Editing a minibinder against a bacterial PqqD family protein

The target is a bacterial PqqD family protein, or possibly one domain of it: MDEKYFSRKACWHTMEGQLVVHDSFSEHAPRMITMEPWYAVVFMSADGEHTVGDFVIQMAAQYEAGEPAGLREQIHEIMGTLIEEGILRLHEEPEPLPTYFAEEYFEQDAEIRNQQMQADGLID

The starting design is a 69-residue minibinder: MSKYLEVEVEFDEDEDAEDELVDLLKEEGVDSEELLKLAEKIIKFFKKSMKDLGLEKSYSNKVTIRIDV

Backbone model:
């Protein structure tokens, strides 16, 4: 999976420093999801323009003592879980996120957001 | 030990879904006032977002709330 790009597939907002994911479109919808910090970091890093391998390198660089043992495997497990949940996907080529997944939900212009979602077939 | 709780909340137009969610979470053993207040805010945001997106009828007044505990 390291050669693949990864994108989030849900809206989100933050409140009081907490990520809240609005799952409106997966097979498990509707859900409102909070998650532990590592899952939140992966979800928020899922911009469609970085590979999984790029993300592992970026995370490894945060550790002064070097890459912890099992870091790549842990990241792969988290991504696998988010993919199974239907809120992350892998793809072969870089793809910018649509604005309605890129920006914080409550910061978006509601009319423009709804028009974009309608044009993309997500809402009627 | 890190884990989460999932509860399904069923609500209608006349019901206070926030109170039902809080009761369900307490039944599951949640005693943190901070988590219960967070859950109340989350379901309020859910109701607003469903209205904003025009999805209220699509989901039969049910939502799954997942709280990391």
């Amino acid at each position: 999976m390291d050669e693949k790009y990864f994108s989030r597939k849900a809206c989100w907002h933050t409140m009081e420093g907490q990520l809240v994911v609005h799952d409106s479109f997966s097979e498990h919808a509707p859900r409102m999801i909070t998650m532990e910090p590592w899952y939140a970091v992966v979800f928020m890093s899922a911009d469609g323009e970085h590979t999984v391998g790029d993300f592992v390198i970026q995370m490894a660089a945060q550790y002064e003592a070097g890459e912890p043992a099992g870091l790549r495997e842990q990241i792969h497990e988290i991504m696998g879980t988010l993919i199974e949940e239907g809120i992350l996907r892998l793809h072969e080529e870089p793809e910018p996120l649509p604005t309605y997944f890129a920006e914080e939900y409550f910061e978006q212009d509601a009319e423009i957001r709804n028009q974009q979602m309608q044009a993309d077939g997500l809402i009627d | 030990m890190s884990k989460y709780l999932e509860v399904e909340v069923e609500f209608d137009e006349d019901e206070d879904a926030e109170d039902e969610l809080v009761d369900l979470l307490k039944e599951e053993g949640v005693d943190s006032e901070e988590l219960l207040k967070l859950a109340e805010k989350i379901i309020k945001f859910f109701k607003k977002s469903m209205k904003d997106l025009g999805l209220e009828k699509s989901y039969s007044n049910k939502v799954t709330i997942r709280i990391d505990v």

The site spans target strands bearing M15, V20 and P30 through T34, nearby loops, and helical residues including Y105, F106, R113 and M117. The binder lays its second helix across this surface and pairs its second strand with the target's backbone. All structures and binding effects described here are computed, and none has been measured.

1. Problem: How does L53E, in the binder's second helix, change the starting design? Solution: It ranks far worse. L53 rests against target R113 and M117, whereas the glutamate variant cannot be placed reliably. A charge probably suits this spot poorly, despite the nearby arginine.

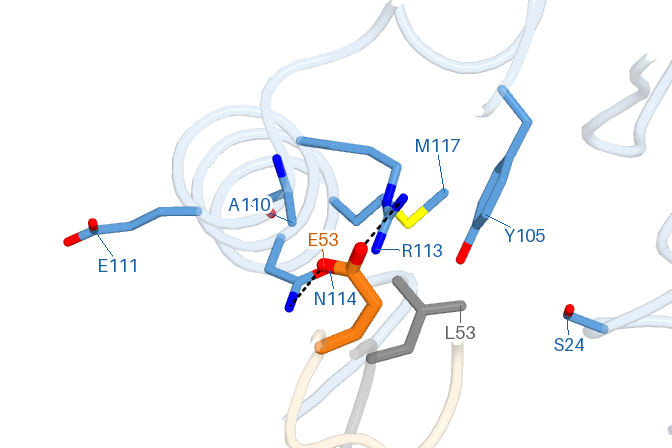
L53E is shown with the old side chain gray, the new one orange, and target residues including R113 and M117 blue. The close-ups each come from a single predicted structure, whose polar contacts are dashed; the text follows the consensus of the predictions, so the two can differ.

2. Problem: What comes of I42L in the second helix with I67L in the second strand? Solution: The pair is predicted to improve binding and becomes the running best. Binder residue 42 keeps target V20 but leaves M32, residue 67 still only grazes target T34, and binder S2 gains a hydrogen bond to target E36. This variant alone cannot apportion the credit.

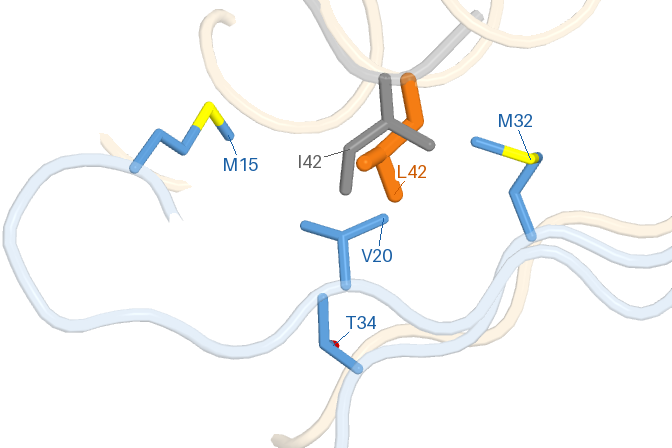
I42L is shown among target M15, V20, M32 and T34.

3. Problem: How does the helix edit D52S fare? Solution: It is inferior by the score. Serine keeps the backbone hydrogen bond to target N114 and adds bonding to R113, so the contacts do not explain the decline.

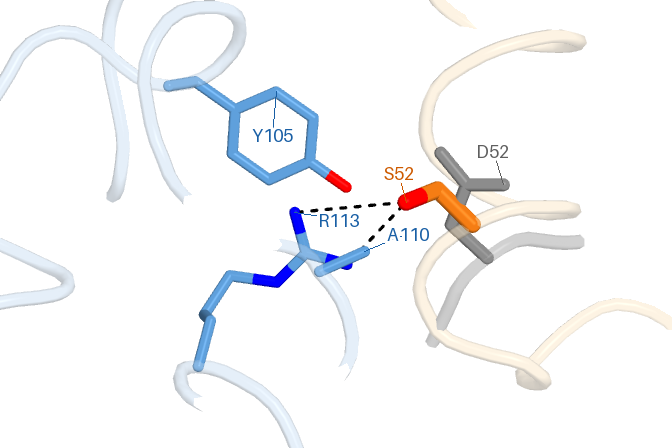
D52S appears beside target Y105, A110 and R113.

4. Problem: What do M1N and D68E do at the binder's ends? Solution: The modelled interaction gets much weaker. Residue 1 loses its hold on target M35 and Y39, while the longer acid at 68 leaves M35 and approaches the like charge of target E36. Either lost packing or repulsion could be responsible.

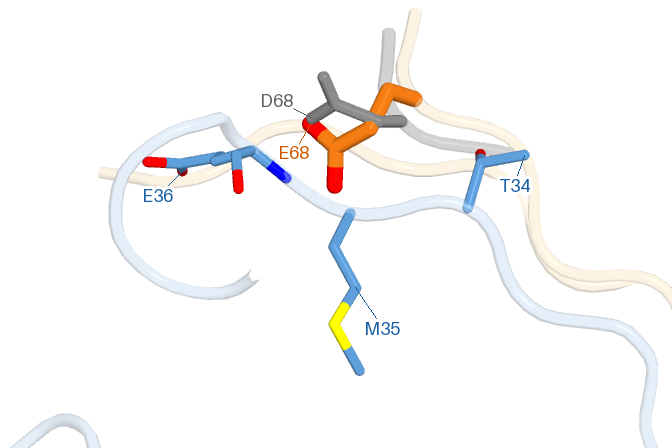
D68E is drawn with target T34, M35 and E36.

5. Problem: What is the effect of L53A? Solution: It is predicted to destabilize the complex greatly. No dependable arrangement emerges, suggesting that alanine is too small to replace leucine against target R113 and M117.

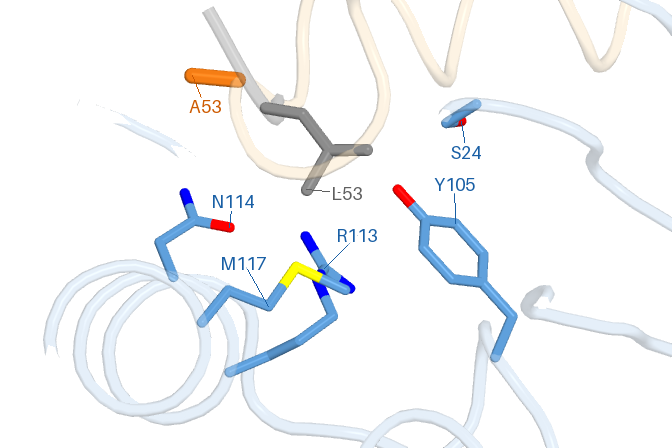
L53A is shown near target Y105, R113 and M117.

6. Problem: How does I65V, in the second strand, compare? Solution: It ranks far worse. Isoleucine lies against target M32, which the shorter valine scarcely reaches. Binder F45 also loses target H13, and binder K48 loses F106, so one missing methyl group may unsettle the helix too.

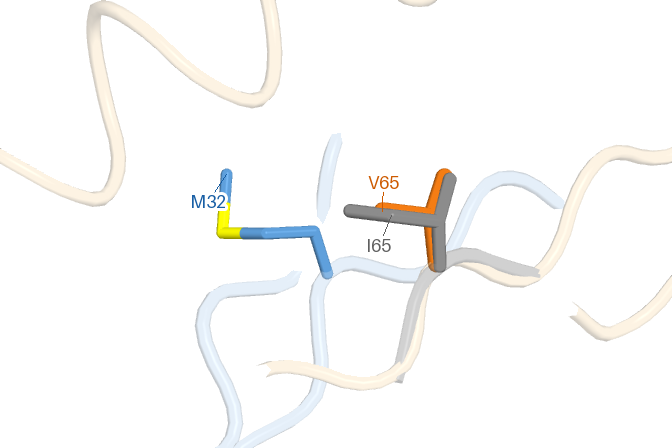
I65V appears next to target M32.

7. Problem: What follows from L38V in the helix and D68V in the strand? Solution: The ranking is essentially unchanged, and the running best stays. Binder V38 still meets target M15. V68 keeps the backbone hydrogen bond to target T34 and lies along T34 through E36, suggesting that an acid is dispensable here.

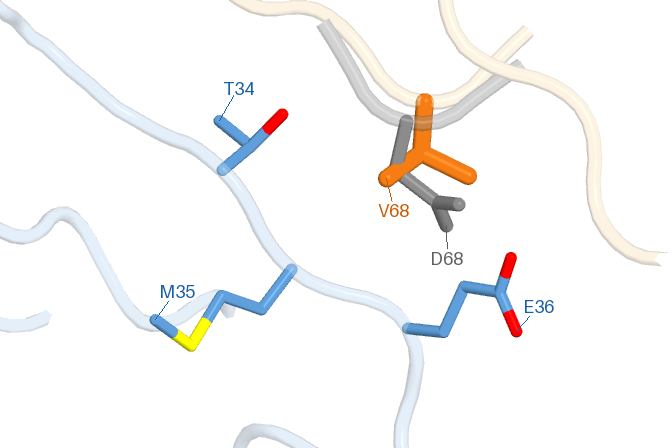
D68V is shown along target T34, M35 and E36.

8. Problem: What happens with K48Q in the helix and L67V in the strand? Solution: The pair is predicted to impair binding severely. Previously, K48 leans on target F106 and L67 brushes T34; afterwards, the binder's placement is uncertain. Neither edit can be singled out.

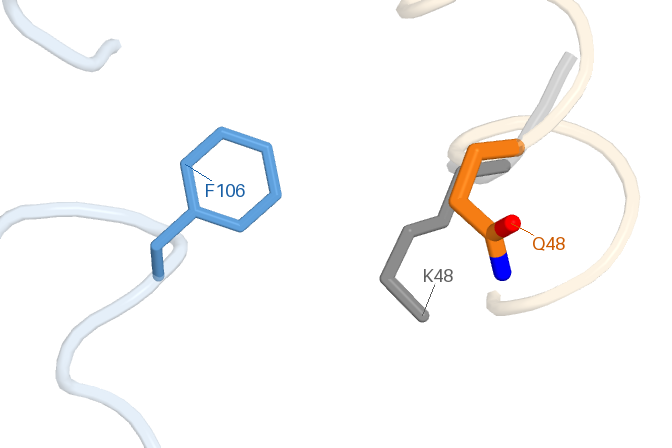
K48Q is drawn beside target F106.

9. Problem: What does D52N, swapping an acid for an amide, do? Solution: The variant is far inferior by the score. Asparagine retains the backbone bond to target N114 and adds contacts with Y105 and R113. Since serine also ranks worse, negative charge near R113 may matter.

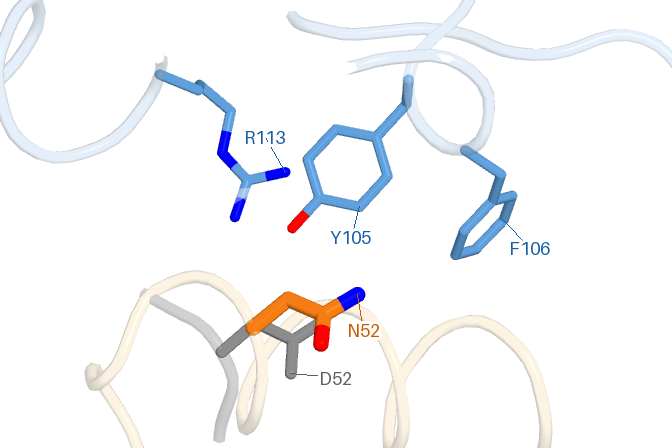
D52N appears with target Y105, F106 and R113.

10. Problem: How does F46H, in the second helix, perform? Solution: The modelled interaction gets stronger, and F46H joins I42L and I67L in the running best. Both rings sit against target P30 and M32. The smaller, more polar histidine may suit this strand edge, but the unchanged contacts offer no explanation.

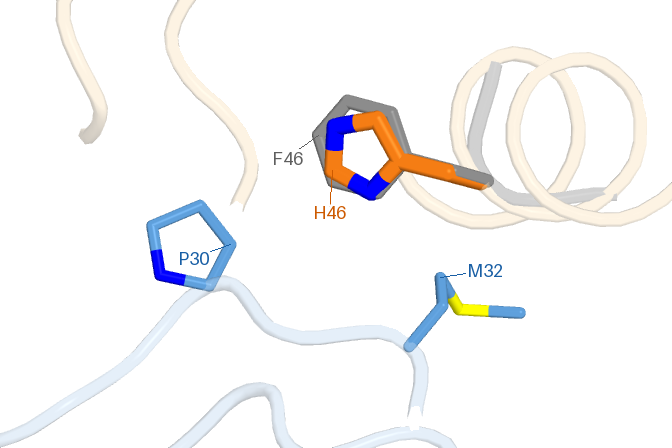
F46H is shown against target P30 and M32.

11. Problem: What if L42I restores the original residue? Solution: It ranks worse. Isoleucine regains target M32 alongside V20, but binder R66 loses a backbone hydrogen bond to target T34. Branching close to the helix backbone may disturb the neighbouring strand pairing.

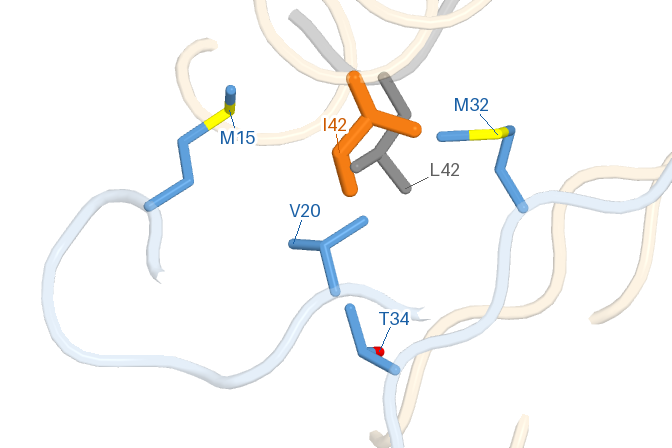
L42I is drawn among target M15, V20, M32 and T34.

12. Problem: What do the charge reversals E34K in the helix and D68R in the strand produce? Solution: They are predicted to destabilize the complex sharply. Binder residue 34 makes no lasting target contact in either form. R68 keeps its backbone bond to target T34, but its packing shifts from T34 through E36 to E36 and P37. Each edit's share is unclear.

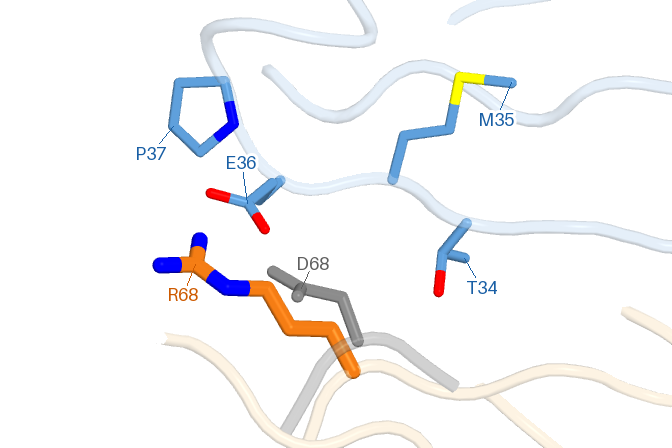
D68R appears beside target T34 through P37.

13. Problem: How does L42I fare together with the helix edit M50S? Solution: The modelled interaction gets weaker. Serine gives up a faint touch on target S24, while I42 reaches M32 and binder R66 again loses a backbone bond to T34. The result resembles that of L42I alone.

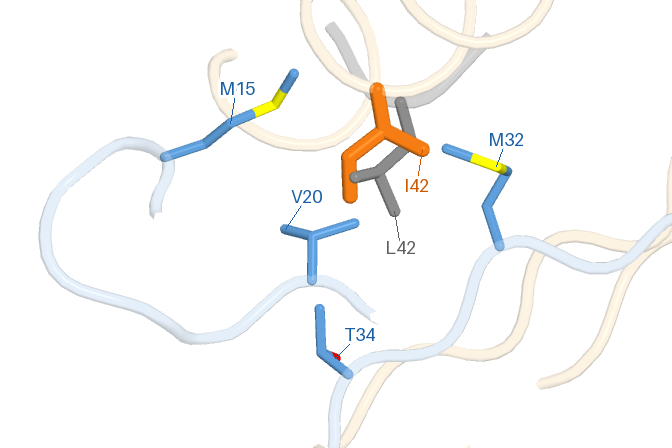
L42I is shown with target M15, V20, M32 and T34.

14. Problem: What about L42I with L53F? Solution: This variant ranks far worse. Phenylalanine keeps target M117 and trades R113 for S24, F25, Y105 and I123, while binder L55 loses I123 and R66 loses a bond to T34. The drop exceeds that of L42I alone, perhaps because the ring crowds its neighbours.

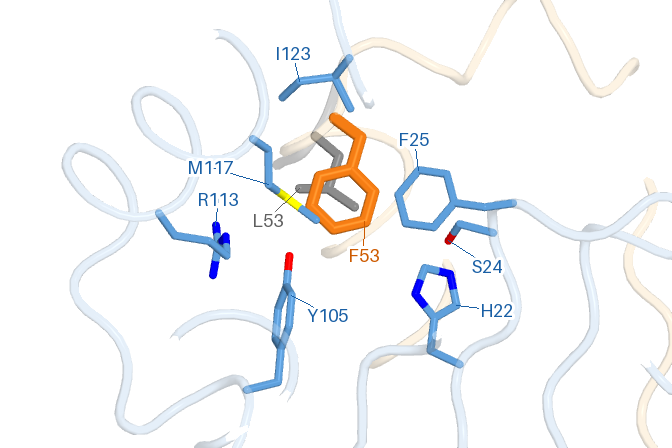
L53F is drawn amid target S24, F25, Y105, M117 and I123.

15. Problem: What does D68R do by itself? Solution: It is predicted to impair binding. Arginine preserves the contacts with target T34 through E36 and adds a hydrogen bond to the M35 backbone, leaving the loss unexplained. The larger drop in variant 12 suggests that E34K carries a cost there.

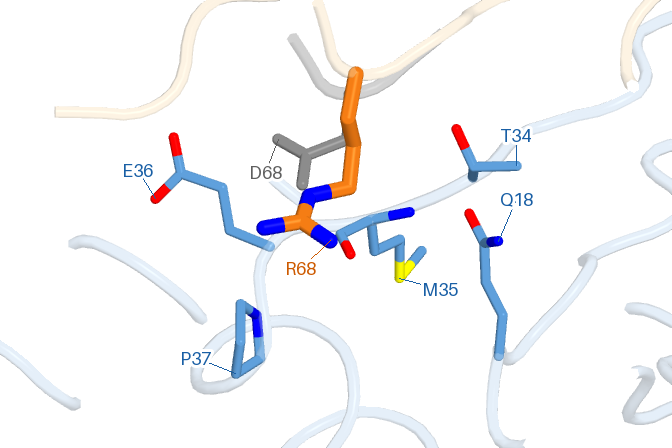
D68R is shown near target Q18 and T34 through P37.

16. Problem: How do L53F and D68R behave together? Solution: By the score, they are far inferior to the running best. R68 makes the same contacts as it does alone. F53 keeps target R113 and M117 and spreads onto S24, F25, Y105 and I123, apparently displacing binder S49 from Y105 and L55 from I123.

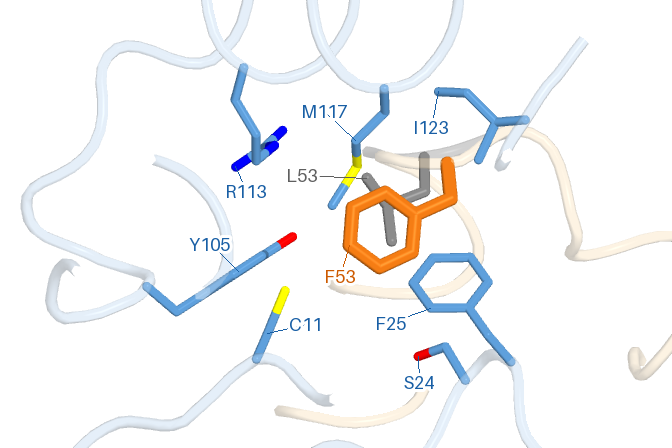
L53F appears among target F25, Y105, R113, M117 and I123.

17. Problem: What results from the strand edits R66L and D68R? Solution: The modelled interaction becomes much weaker. L66 keeps the backbone pairing and removes a like charge near target R31, but forfeits the salt bridge to E85. R68 now packs against target E36 only. The missing bridge plausibly explains the drop beyond D68R alone.

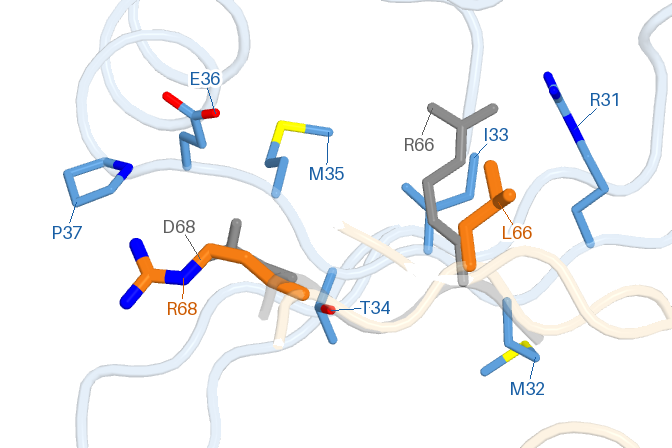
R66L and D68R are drawn along target R31 through P37.

18. Problem: Where does L53F with R66L land? Solution: It ranks far worse. The bridge to target E85 disappears, and as F53 spreads out, binder K48, S49 and L55 lose target F106, Y105 and I123, respectively. A new salt bridge from binder D52 to target R113 evidently does not compensate.

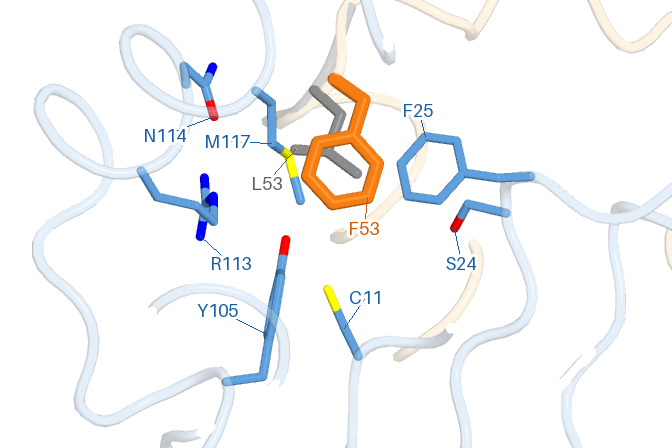
L53F is shown with target S24, F25, Y105, R113 and M117.

The overall best design carries I42L, F46H and I67L, ranks far better than the start, and has a confidently predicted interface: MSKYLEVEVEFDEDEDAEDELVDLLKEEGVDSEELLKLAEKLIKFHKKSMKDLGLEKSYSNKVTIRLDV

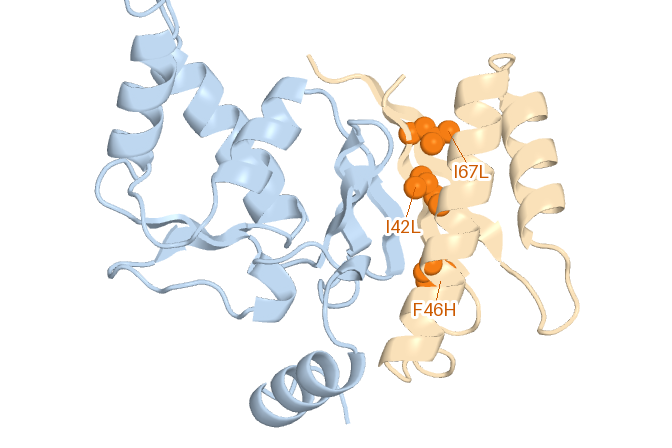
The final complex shows the target in pale blue, the binder in pale orange, and the side chains changed by I42L, F46H and I67L as orange spheres.

Against this target, the predictions favor a binder strand whose T64 and R66 pair with the backbone of target P30, M32 and T34. They prefer isoleucine at 65 to reach M32 and arginine at 66 to reach E85. Along the helix, they favor leucine at 42 against V20, histidine at 46 against P30 and M32, aspartate at 52, and a medium-sized hydrophobic leucine at 53 against R113 and M117. Binder K41, F45 and Y59 also carry the modelled interface, although no alternatives are tested.

The predictions disfavor an acidic or tiny residue at 53, and probably a bulky ring too. They also count against isoleucine at 42, valine at 65, serine or asparagine at 52, and arginine at 68, where valine appears tolerated. Added contacts alone do not ensure stronger predicted binding, especially when they displace existing ones.